User: The target is Cren7, a chromatin protein from Halobacteria. The site lies mostly on its beta strands, where glutamates sit among hydrophobic side chains.

Target sequence: MAVITYETPDGLAEIEVPPSEISYDGSRHHWKVKTDERNGREIHAYIPRERVFAVEVKGKRAGTQITRS

Starting nanobody: EVQLVESGGGLVQPGGSLRLSCAASGFTDDDDFWSWVRQAPGKGLEWIGRILLEGGTIYNPSLKSLVTISRDNSKNTLYLQMNSLRAEDTATYYCARRRFSRSGRRIVNILDYDYWGQGTTVTVSS

The predicted pose of the binder on its target:
């Protein structure tokens, strides 16, 4: 599992996803996160990199990714 | 049975420092998120920050300069170091723990924890 921690107007929020369902779009400078699926349609959140505090992967030992710039 | 027990609260003068402890027992490696939350009298819960086991520490941005969260694995204990305390830091301080969701839930309320301690009270008063 992975977790993305990010800022909203109401405070910090977290989304948990399988690592295969979160990716960074370098051309648009945001994280794409699959949050739901309904009737065969995937629903995604797009989180600008400026609002992201961390993307962390529960690894076997080491998988910490801190992406705050 | 799982248990979280906070300690270290008490009366402290403004400008002082205090370290709170949260002793854990009965938890497995699957209980990965360990956090501090506080509640000032008459107020709602305020998330302070959390550590992810085998991960990083993340703080509430409004509190980041005032607090440090650390962990001692050999003692199974979480710490909250607070410095330059002010009257508005008067609150009951809770530790809480959760694991990654196994129910398919993606969006997590940052205050939605599976296990909570009883709290320890900090009073900042001149």
């Amino acid at each position: 599992m992975a977790v993305i921690t990010y800022e909203t107007p109401d405070g910090l929020a977290e989304i948990e996803v399988p690592p295969s369902e979160i990716s960074y779009d370098g051309s648009r400078h945001h994280w794409k996160v699959k949050t739901d699926e309904r009737n065969g349609r995937e629903i995604h959140a797009y989180i600008p990199r400026e609002r992201v505090f961390a993307v962390e992967v529960k690894g076997k030992r080491a998988g910490t990714q801190i992406t705050r710039s | 049975e799982v248990q979280l027990v906070e300690s270290g609260g008490g009366l402290v003068q403004p400008g002082g420092s205090l370290r709170l402890s949260c002793a854990a027992s009965g938890f497995t490696d699957d209980d990965d998120f360990w956090s501090w939350v506080r509640q000032a009298p008459g107020k709602g819960l305020e998330w302070i920050g959390r550590i992810l086991l085998e991960g990083g520490t993340i703080y509430n941005p409004s509190l980041k300069s005032l607090v440090t969260i650390s962990r001692d694995n050999s003692k199974n204990t979480l710490y909250l170091q607070m410095n330059s305390l002010r009257a508005e830091d008067t609150a009951t301080y809770y530790c809480a723990r959760r694991r990654f969701s196994r129910s398919g839930r993606r969006i997590v309320n940052i205050l939605d924890y599976d296990y909570w301690g009883q709290g320890t009270t900090v009073t900042v008063s001149s």

How should I read the results?

Expert: Every structure is a computed model of target and binder, and every outcome a prediction drawn from it rather than a measurement. Numbering is sequential along each chain, with no antibody scheme. Each mutant is made from and compared with the working design, the best so far.

User: The binder's Arg105, in CDR3, only grazes target Glu16. What does Arg105Tyr do?

Expert: Predicted binding is weaker, so the starting nanobody remains the working design. The mutant cannot be placed reliably on the target, leaving no contacts to interpret.

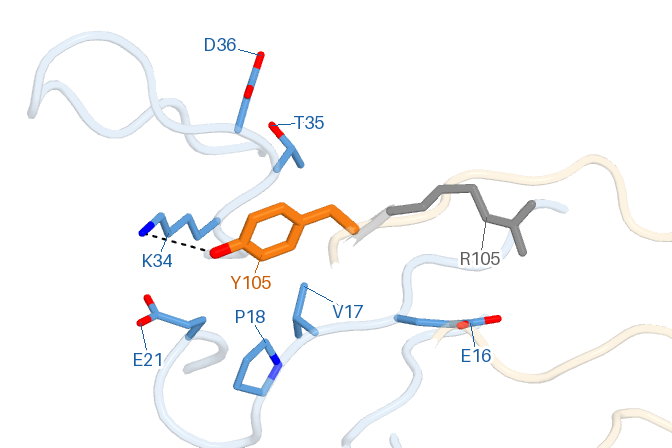
Arg105Tyr, with the old side chain gray, the new one orange, and target residues including Glu16, Val17 and Thr35 blue. Dashes in these pictures mark polar contacts in a single prediction; the discussion ignores those that don't recur across predictions.

User: What if Arg105Tyr comes with Glu54Asn and Val108Ser? Glu54 in CDR2 brushes target Gly59, Arg61 and Thr64. Val108 in CDR3 pairs backbones with target Glu14 and rests against Glu16.

Expert: The modelled interface improves greatly, and this becomes the working design. Tyr105 lies against target Val17, Pro18, Glu21, Lys34 and Thr35, Asn54 hydrogen-bonds to target Gln65, and Ser108 keeps the backbone pairing. The pose shifts, bringing Phe33 onto target Glu14 and Glu16, and Leu52 onto target Ala54. The new pose may suit the tyrosine, but no single replacement can take the credit.

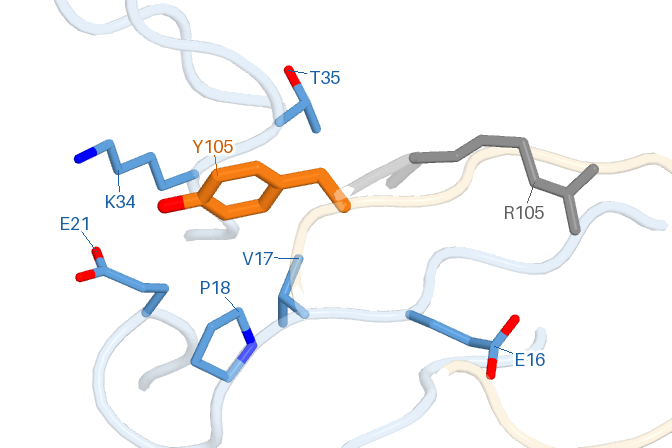
Arg105Tyr beside target Val17, Pro18, Glu21, Lys34 and Thr35.

User: Phe100 in CDR3 contacts target Val3 and Lys58. How does Phe100Arg fare?

Expert: It is predicted to bind better and is carried forward into the working design. Arg100 forms a salt bridge with target Glu56, although Arg98 loses its bridge to target Glu14. A positive charge probably suits this acidic surface better than the ring does.

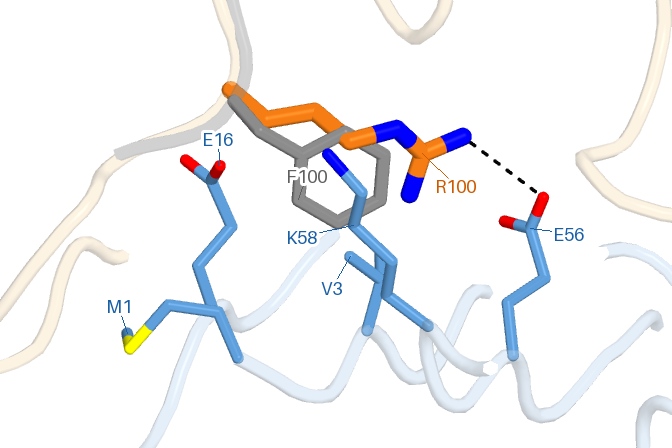
Phe100Arg with target Val3, Glu16, Glu56 and Lys58.

User: And Arg102Ser, Gly104Ala and Arg106Lys, all in CDR3? Arg102 and Gly104 only skim the target, while Arg106 leans on target Glu16 and pairs with its backbone.

Expert: This mutant is a poorer predicted binder. Lys106 keeps those contacts, Ala104 stays peripheral and Ser102 has no lasting partner. Ser101 loses a hydrogen bond to target Glu16, but the contacts do not clearly explain the decline.

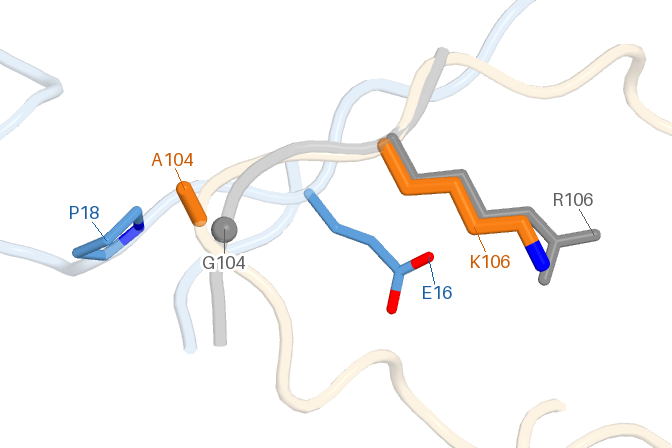
Arg106Lys and Gly104Ala near target Glu16 and Pro18.

User: In CDR2, Arg50 hydrogen-bonds to target Thr5 and forms salt bridges with Glu14 and Glu56, while Leu52 nestles against target Ala54, Glu56 and Ile66. Ile107 in CDR3 touches target Ile15 and Thr35. What about Arg50Gln, Leu52Phe and Ile107Arg?

Expert: Predicted binding is much weaker. Gln50 offers just a hydrogen bond to target Glu14, Phe52 touches only target Glu56, and Arg107 only target Ile15. The pose shifts and the binder's Leu53 loses its hold. Lost charge pairing and extra bulk are both plausible causes.

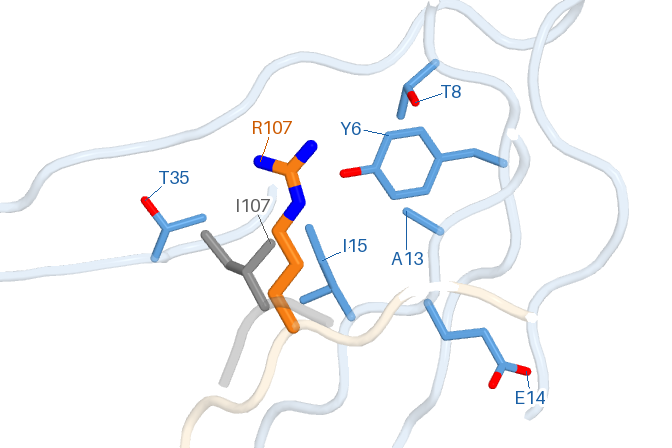
Ile107Arg with target Ala13, Glu14, Ile15 and Thr35.

User: Ser108 meets target Glu14 backbone to backbone. What happens with Ser108Asn?

Expert: The modelled interface deteriorates. Asn108 keeps that bond, adds packing against target Glu14 and hydrogen-bonds to target Glu16, yet Ile110 loses its backbone pairing with target Leu12. The larger side chain may gain local contacts at the expense of the loop's fit along the strand.

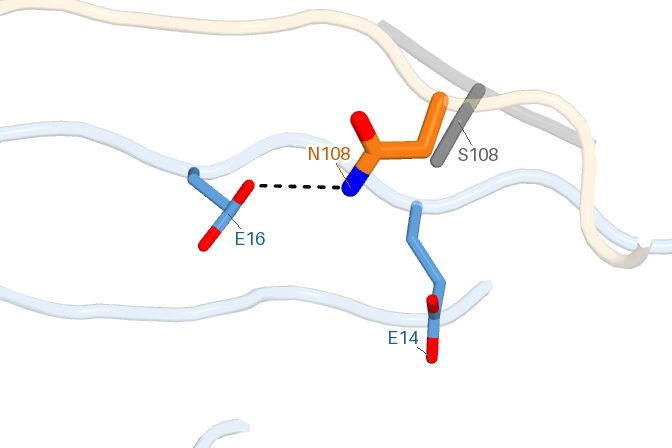
Ser108Asn beside target Glu14 and Glu16.

User: Leu53 in CDR2 sits against target Glu56 and Lys58, and its backbone hydrogen-bonds to that glutamate. Does Leu53Ile matter?

Expert: Predicted binding is about the same, so Leu53 stays. Ile53 makes the same contacts, suggesting that either branching pattern fits.

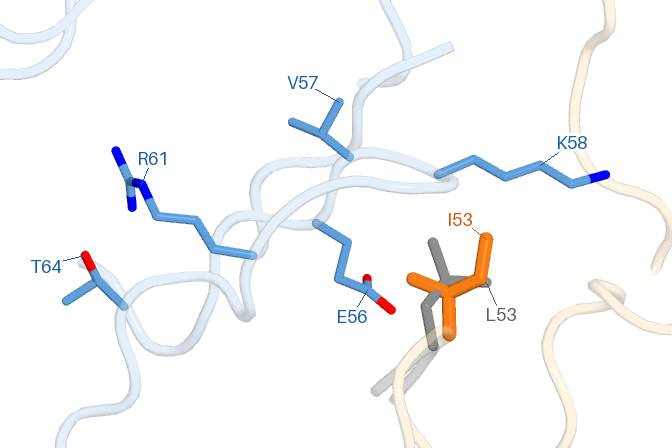
Leu53Ile near target Glu56, Val57 and Lys58.

User: In CDR1, Asp31 forms a salt bridge with target Lys58, and Phe33 covers target Val3 and Glu16. Tyr105 now rests on target Val17 and Thr35. How about Asp31Arg, Phe33Ile and Tyr105Asp?

Expert: That is expected to be a much weaker binder. Arg31 still touches target Lys58 but cannot pair with its charge, and Ile33 and Asp105 hardly reach the target. Losing a salt bridge and both rings together probably accounts for it.

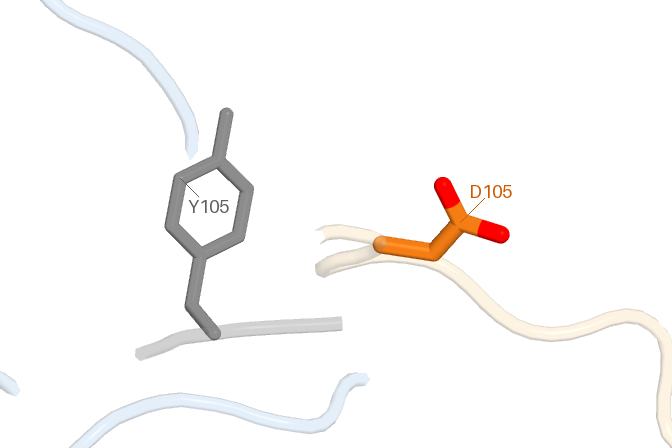
Tyr105Asp, with the old binder laid onto the new pose and no target residue close enough to draw.

User: What about Arg102Gly, Tyr105Arg and Ser108Val? Arg102 grazes target Met1, Tyr105 covers target Val17 and Thr35, and Ser108 pairs with target Glu14.

Expert: The mutant is predicted to bind far worse. Yet Arg105 keeps that packing and adds a salt bridge to target Glu21, Val108 keeps the backbone bond, and Gly102 remains marginal. Arg105 also bonds to the backbone of target Lys34 and nears its positive charge. Repulsion may contribute, but the contacts do not explain so large a drop.

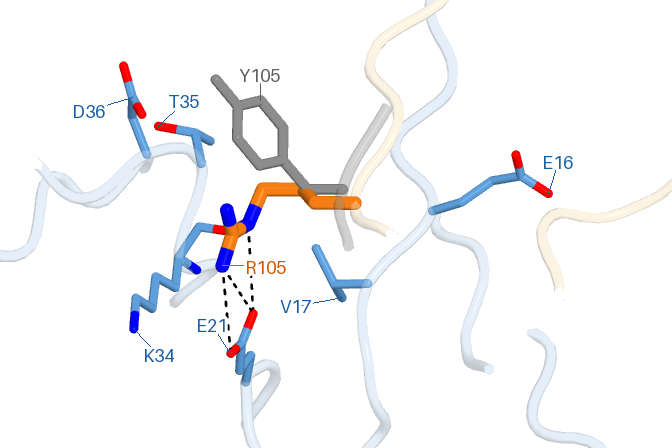
Tyr105Arg among target Val17, Glu21, Lys34 and Thr35.

User: Suppose Tyr105Arg and Ser108Val come instead with Phe33Tyr, at the ring touching target Val3 and Glu16?

Expert: Predicted binding is weaker. Tyr33 adds a hydrogen bond to target Glu16, Arg105 holds target Val17 and Thr35, and Val108 presses on target Glu14 and Glu16. However, Ile107 leaves target Ile15 and Ile110 loses its backbone bond to target Leu12, suggesting a looser fit along the strand.

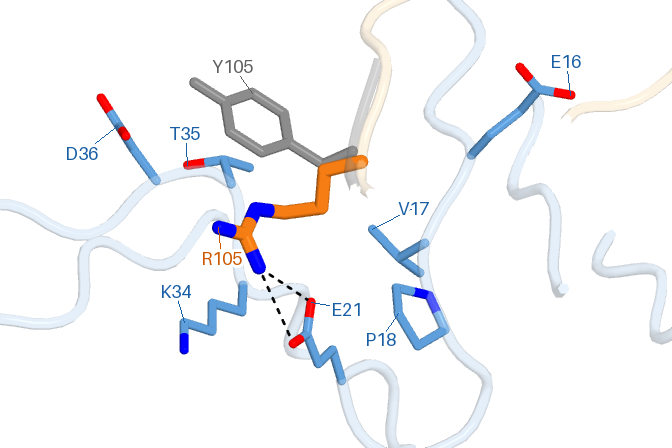
Tyr105Arg with target Val17, Pro18 and Thr35.

User: Ser101 in CDR3 touches target Glu16 and hydrogen-bonds to it through both backbone and side chain. What does Ser101Arg do?

Expert: Predicted binding is essentially unchanged, and Ser101 is kept. Arg101 retains the packing and backbone bond, so the serine hydroxyl seems dispensable.

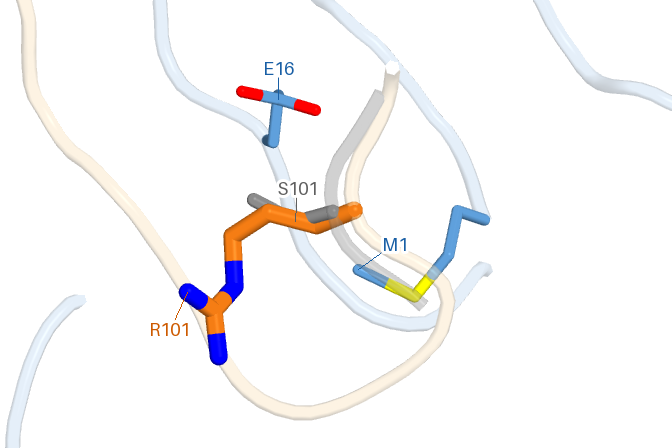
Ser101Arg near target Met1 and Glu16.

User: Phe33 meets target Val3 and Glu16, Tyr105 meets target Val17 and Thr35, and Leu111 in CDR3 has no regular partner. What do Phe33Arg, Tyr105Ile and Leu111Asp give?

Expert: They give a poorer predicted binder. Arg33 gains salt bridges to target Glu14 and Glu16, Ile105 contacts target Val17, Lys34 and Thr35, and Asp111 stays unengaged. Meanwhile the binder's Arg98 and Arg100 lose their bridges and Ile110 its backbone bond. The new arginine may be competing for glutamates that already have partners.

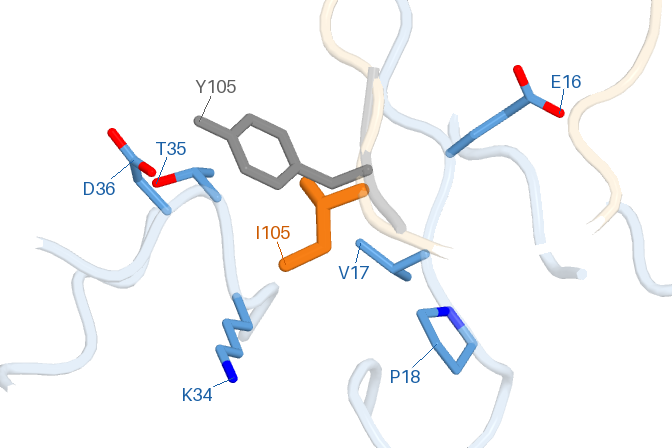
Tyr105Ile beside target Val17, Lys34 and Thr35.

User: How about Arg50Tyr, Arg100Leu and Ile110Phe? Both arginines bridge to target Glu56, Arg50 also to Glu14. Ile110 in CDR3 lies against target Leu12 and Glu14, pairing backbones with the leucine.

Expert: Predicted binding is far weaker. No reliable placement emerges, so the new contacts are unknown. Removing two positive charges from an acidic site is a plausible cause, though the added bulk could also matter.

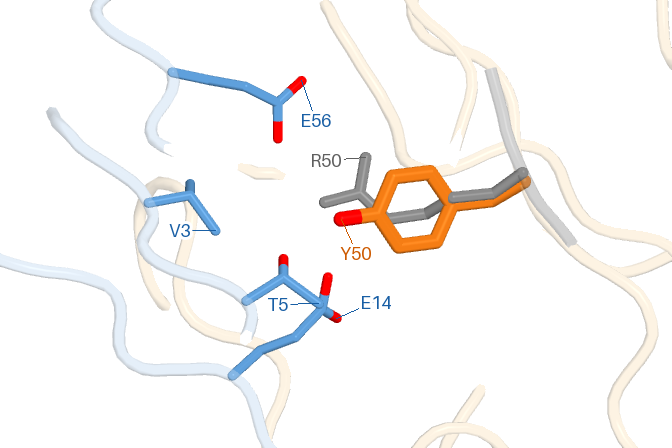
Arg50Tyr, with the mutant laid onto the working design's pose near target Thr5, Glu14 and Glu56.

User: And Arg50Tyr with Ile107Arg and Ser108Arg? Ile107 rests on target Ile15 and Thr35, and Ser108 pairs with target Glu14.

Expert: This too is expected to be a much weaker binder, and its position on the target is uncertain. Tyrosine cannot supply Arg50's salt bridges, and two long side chains may crowd the paired strands, but no contacts confirm this.

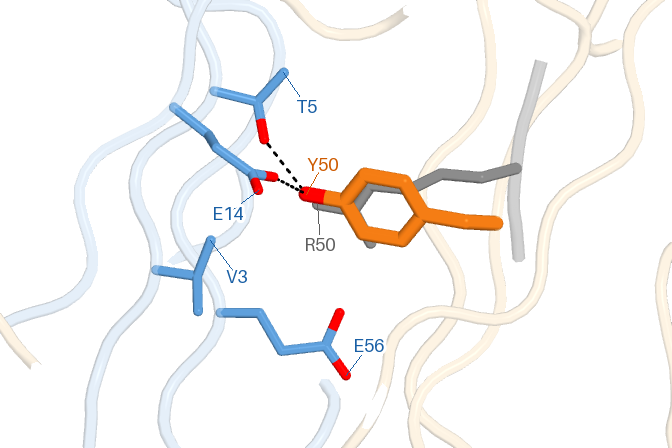
Arg50Tyr with target Val3, Thr5, Glu14 and Glu56.

User: What does Arg106Lys do alone, where the arginine leans on target Glu16 and pairs with its backbone?

Expert: It is predicted to bind about equally well, and Arg106 remains. Lys106 drops the packing but keeps the backbone bond, probably the more important contact. The earlier decline with this replacement therefore likely involves Arg102Ser, Gly104Ala or the combination.

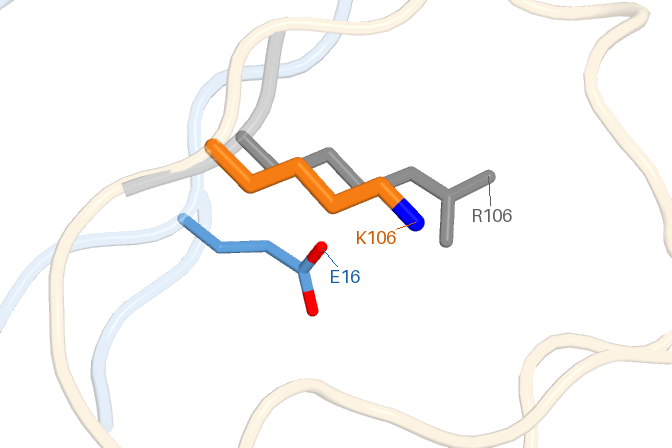
Arg106Lys beside target Glu16.

User: Leu52 fits against target Ala54, Glu56 and Ile66, Tyr105 against target Val17 and Thr35, and Ser108 along target Glu14. What happens with Leu52Gln, Tyr105Glu and Ser108Thr?

Expert: The modelled interface deteriorates sharply. In a shifted pose, Gln52 bonds to the backbone of target Gly59, while Glu105 and Thr108 only brush the surface. The binder's Asp31 also nears the like charge of target Glu16. Lost hydrophobic packing and strand pairing probably both contribute.

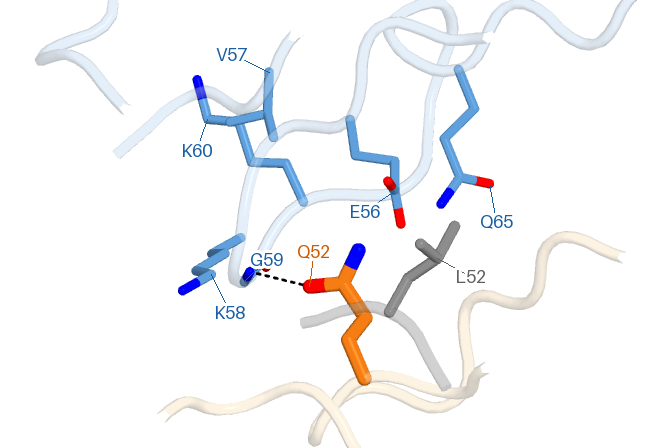
Leu52Gln near target Glu56, Lys58 and Gly59, with the old binder laid onto the new pose.

User: And Leu52Tyr by itself, at that same patch?

Expert: It is a far poorer predicted binder. Tyr52 touches only target Glu56, and the binder's Arg50 and Leu53 both lose their bonds to that glutamate. The ring is probably too large for the space leucine fills.

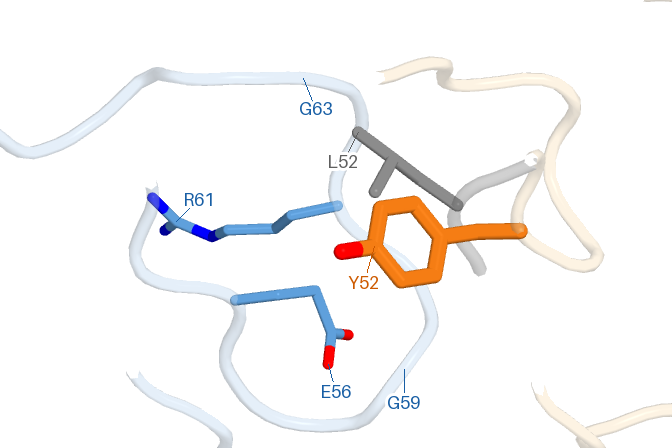
Leu52Tyr with target Glu56, Gly59, Arg61 and Gly63.

User: What about Ser101Met, at the serine bonded to target Glu16?

Expert: Predicted binding is similar, so Ser101 stays. Like arginine, Met101 keeps the backbone bond and packing, again suggesting a tolerant position.

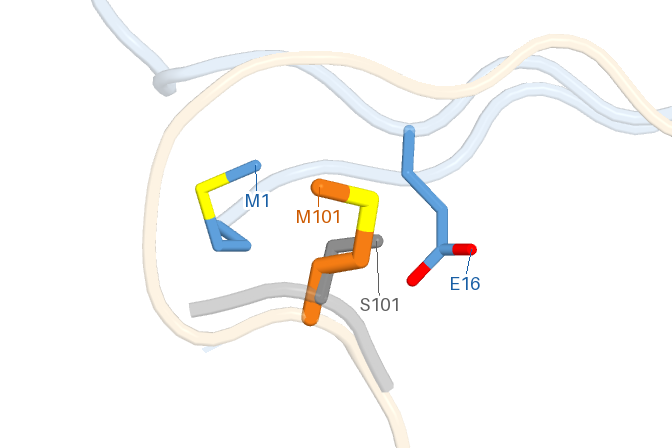
Ser101Met near target Met1 and Glu16.

User: Which design is best overall?

Expert: The one carrying Glu54Asn, Phe100Arg, Arg105Tyr and Val108Ser. It is predicted to bind far better than the start, with moderate confidence in its modelled interface.

Final sequence: EVQLVESGGGLVQPGGSLRLSCAASGFTDDDDFWSWVRQAPGKGLEWIGRILLNGGTIYNPSLKSLVTISRDNSKNTLYLQMNSLRAEDTATYYCARRRRSRSGYRISNILDYDYWGQGTTVTVSS

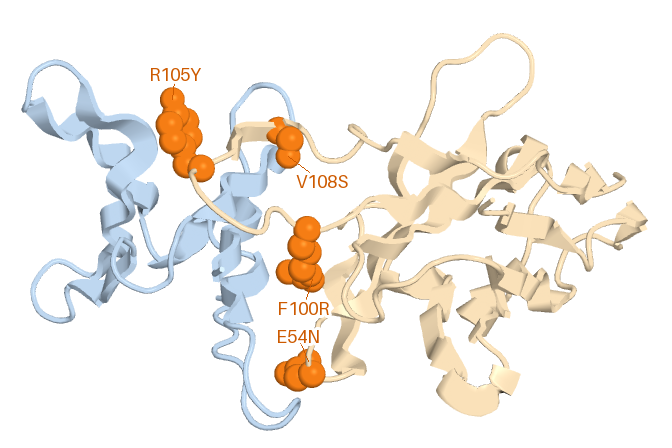
The whole final complex, with the target pale blue, the binder pale orange and the side chains that differ from the start as orange spheres.

User: What does this target want from a binder?

Expert: The predictions favor arginines at binder positions 50, 98 and 100 facing target Glu14, Glu16 and Glu56, with Asp31 opposite target Lys58. They also favor CDR3 pairing with the target strand from Leu12 to Glu16 through the backbones of 106, 108 and 110, with a small serine at 108. Packing comes from the rings of Phe33 and Tyr105 and the aliphatic Leu52, Ile107 and Ile110, though much of that evidence rests on combined replacements.

Position 101 accepts longer side chains, and 53 and 106 accept conservative swaps. The models disfavor a ring at 52, and combinations that remove Arg50 or put an acid at 105. Extra side-chain contacts bring no predicted gain when they cost the backbone pairing.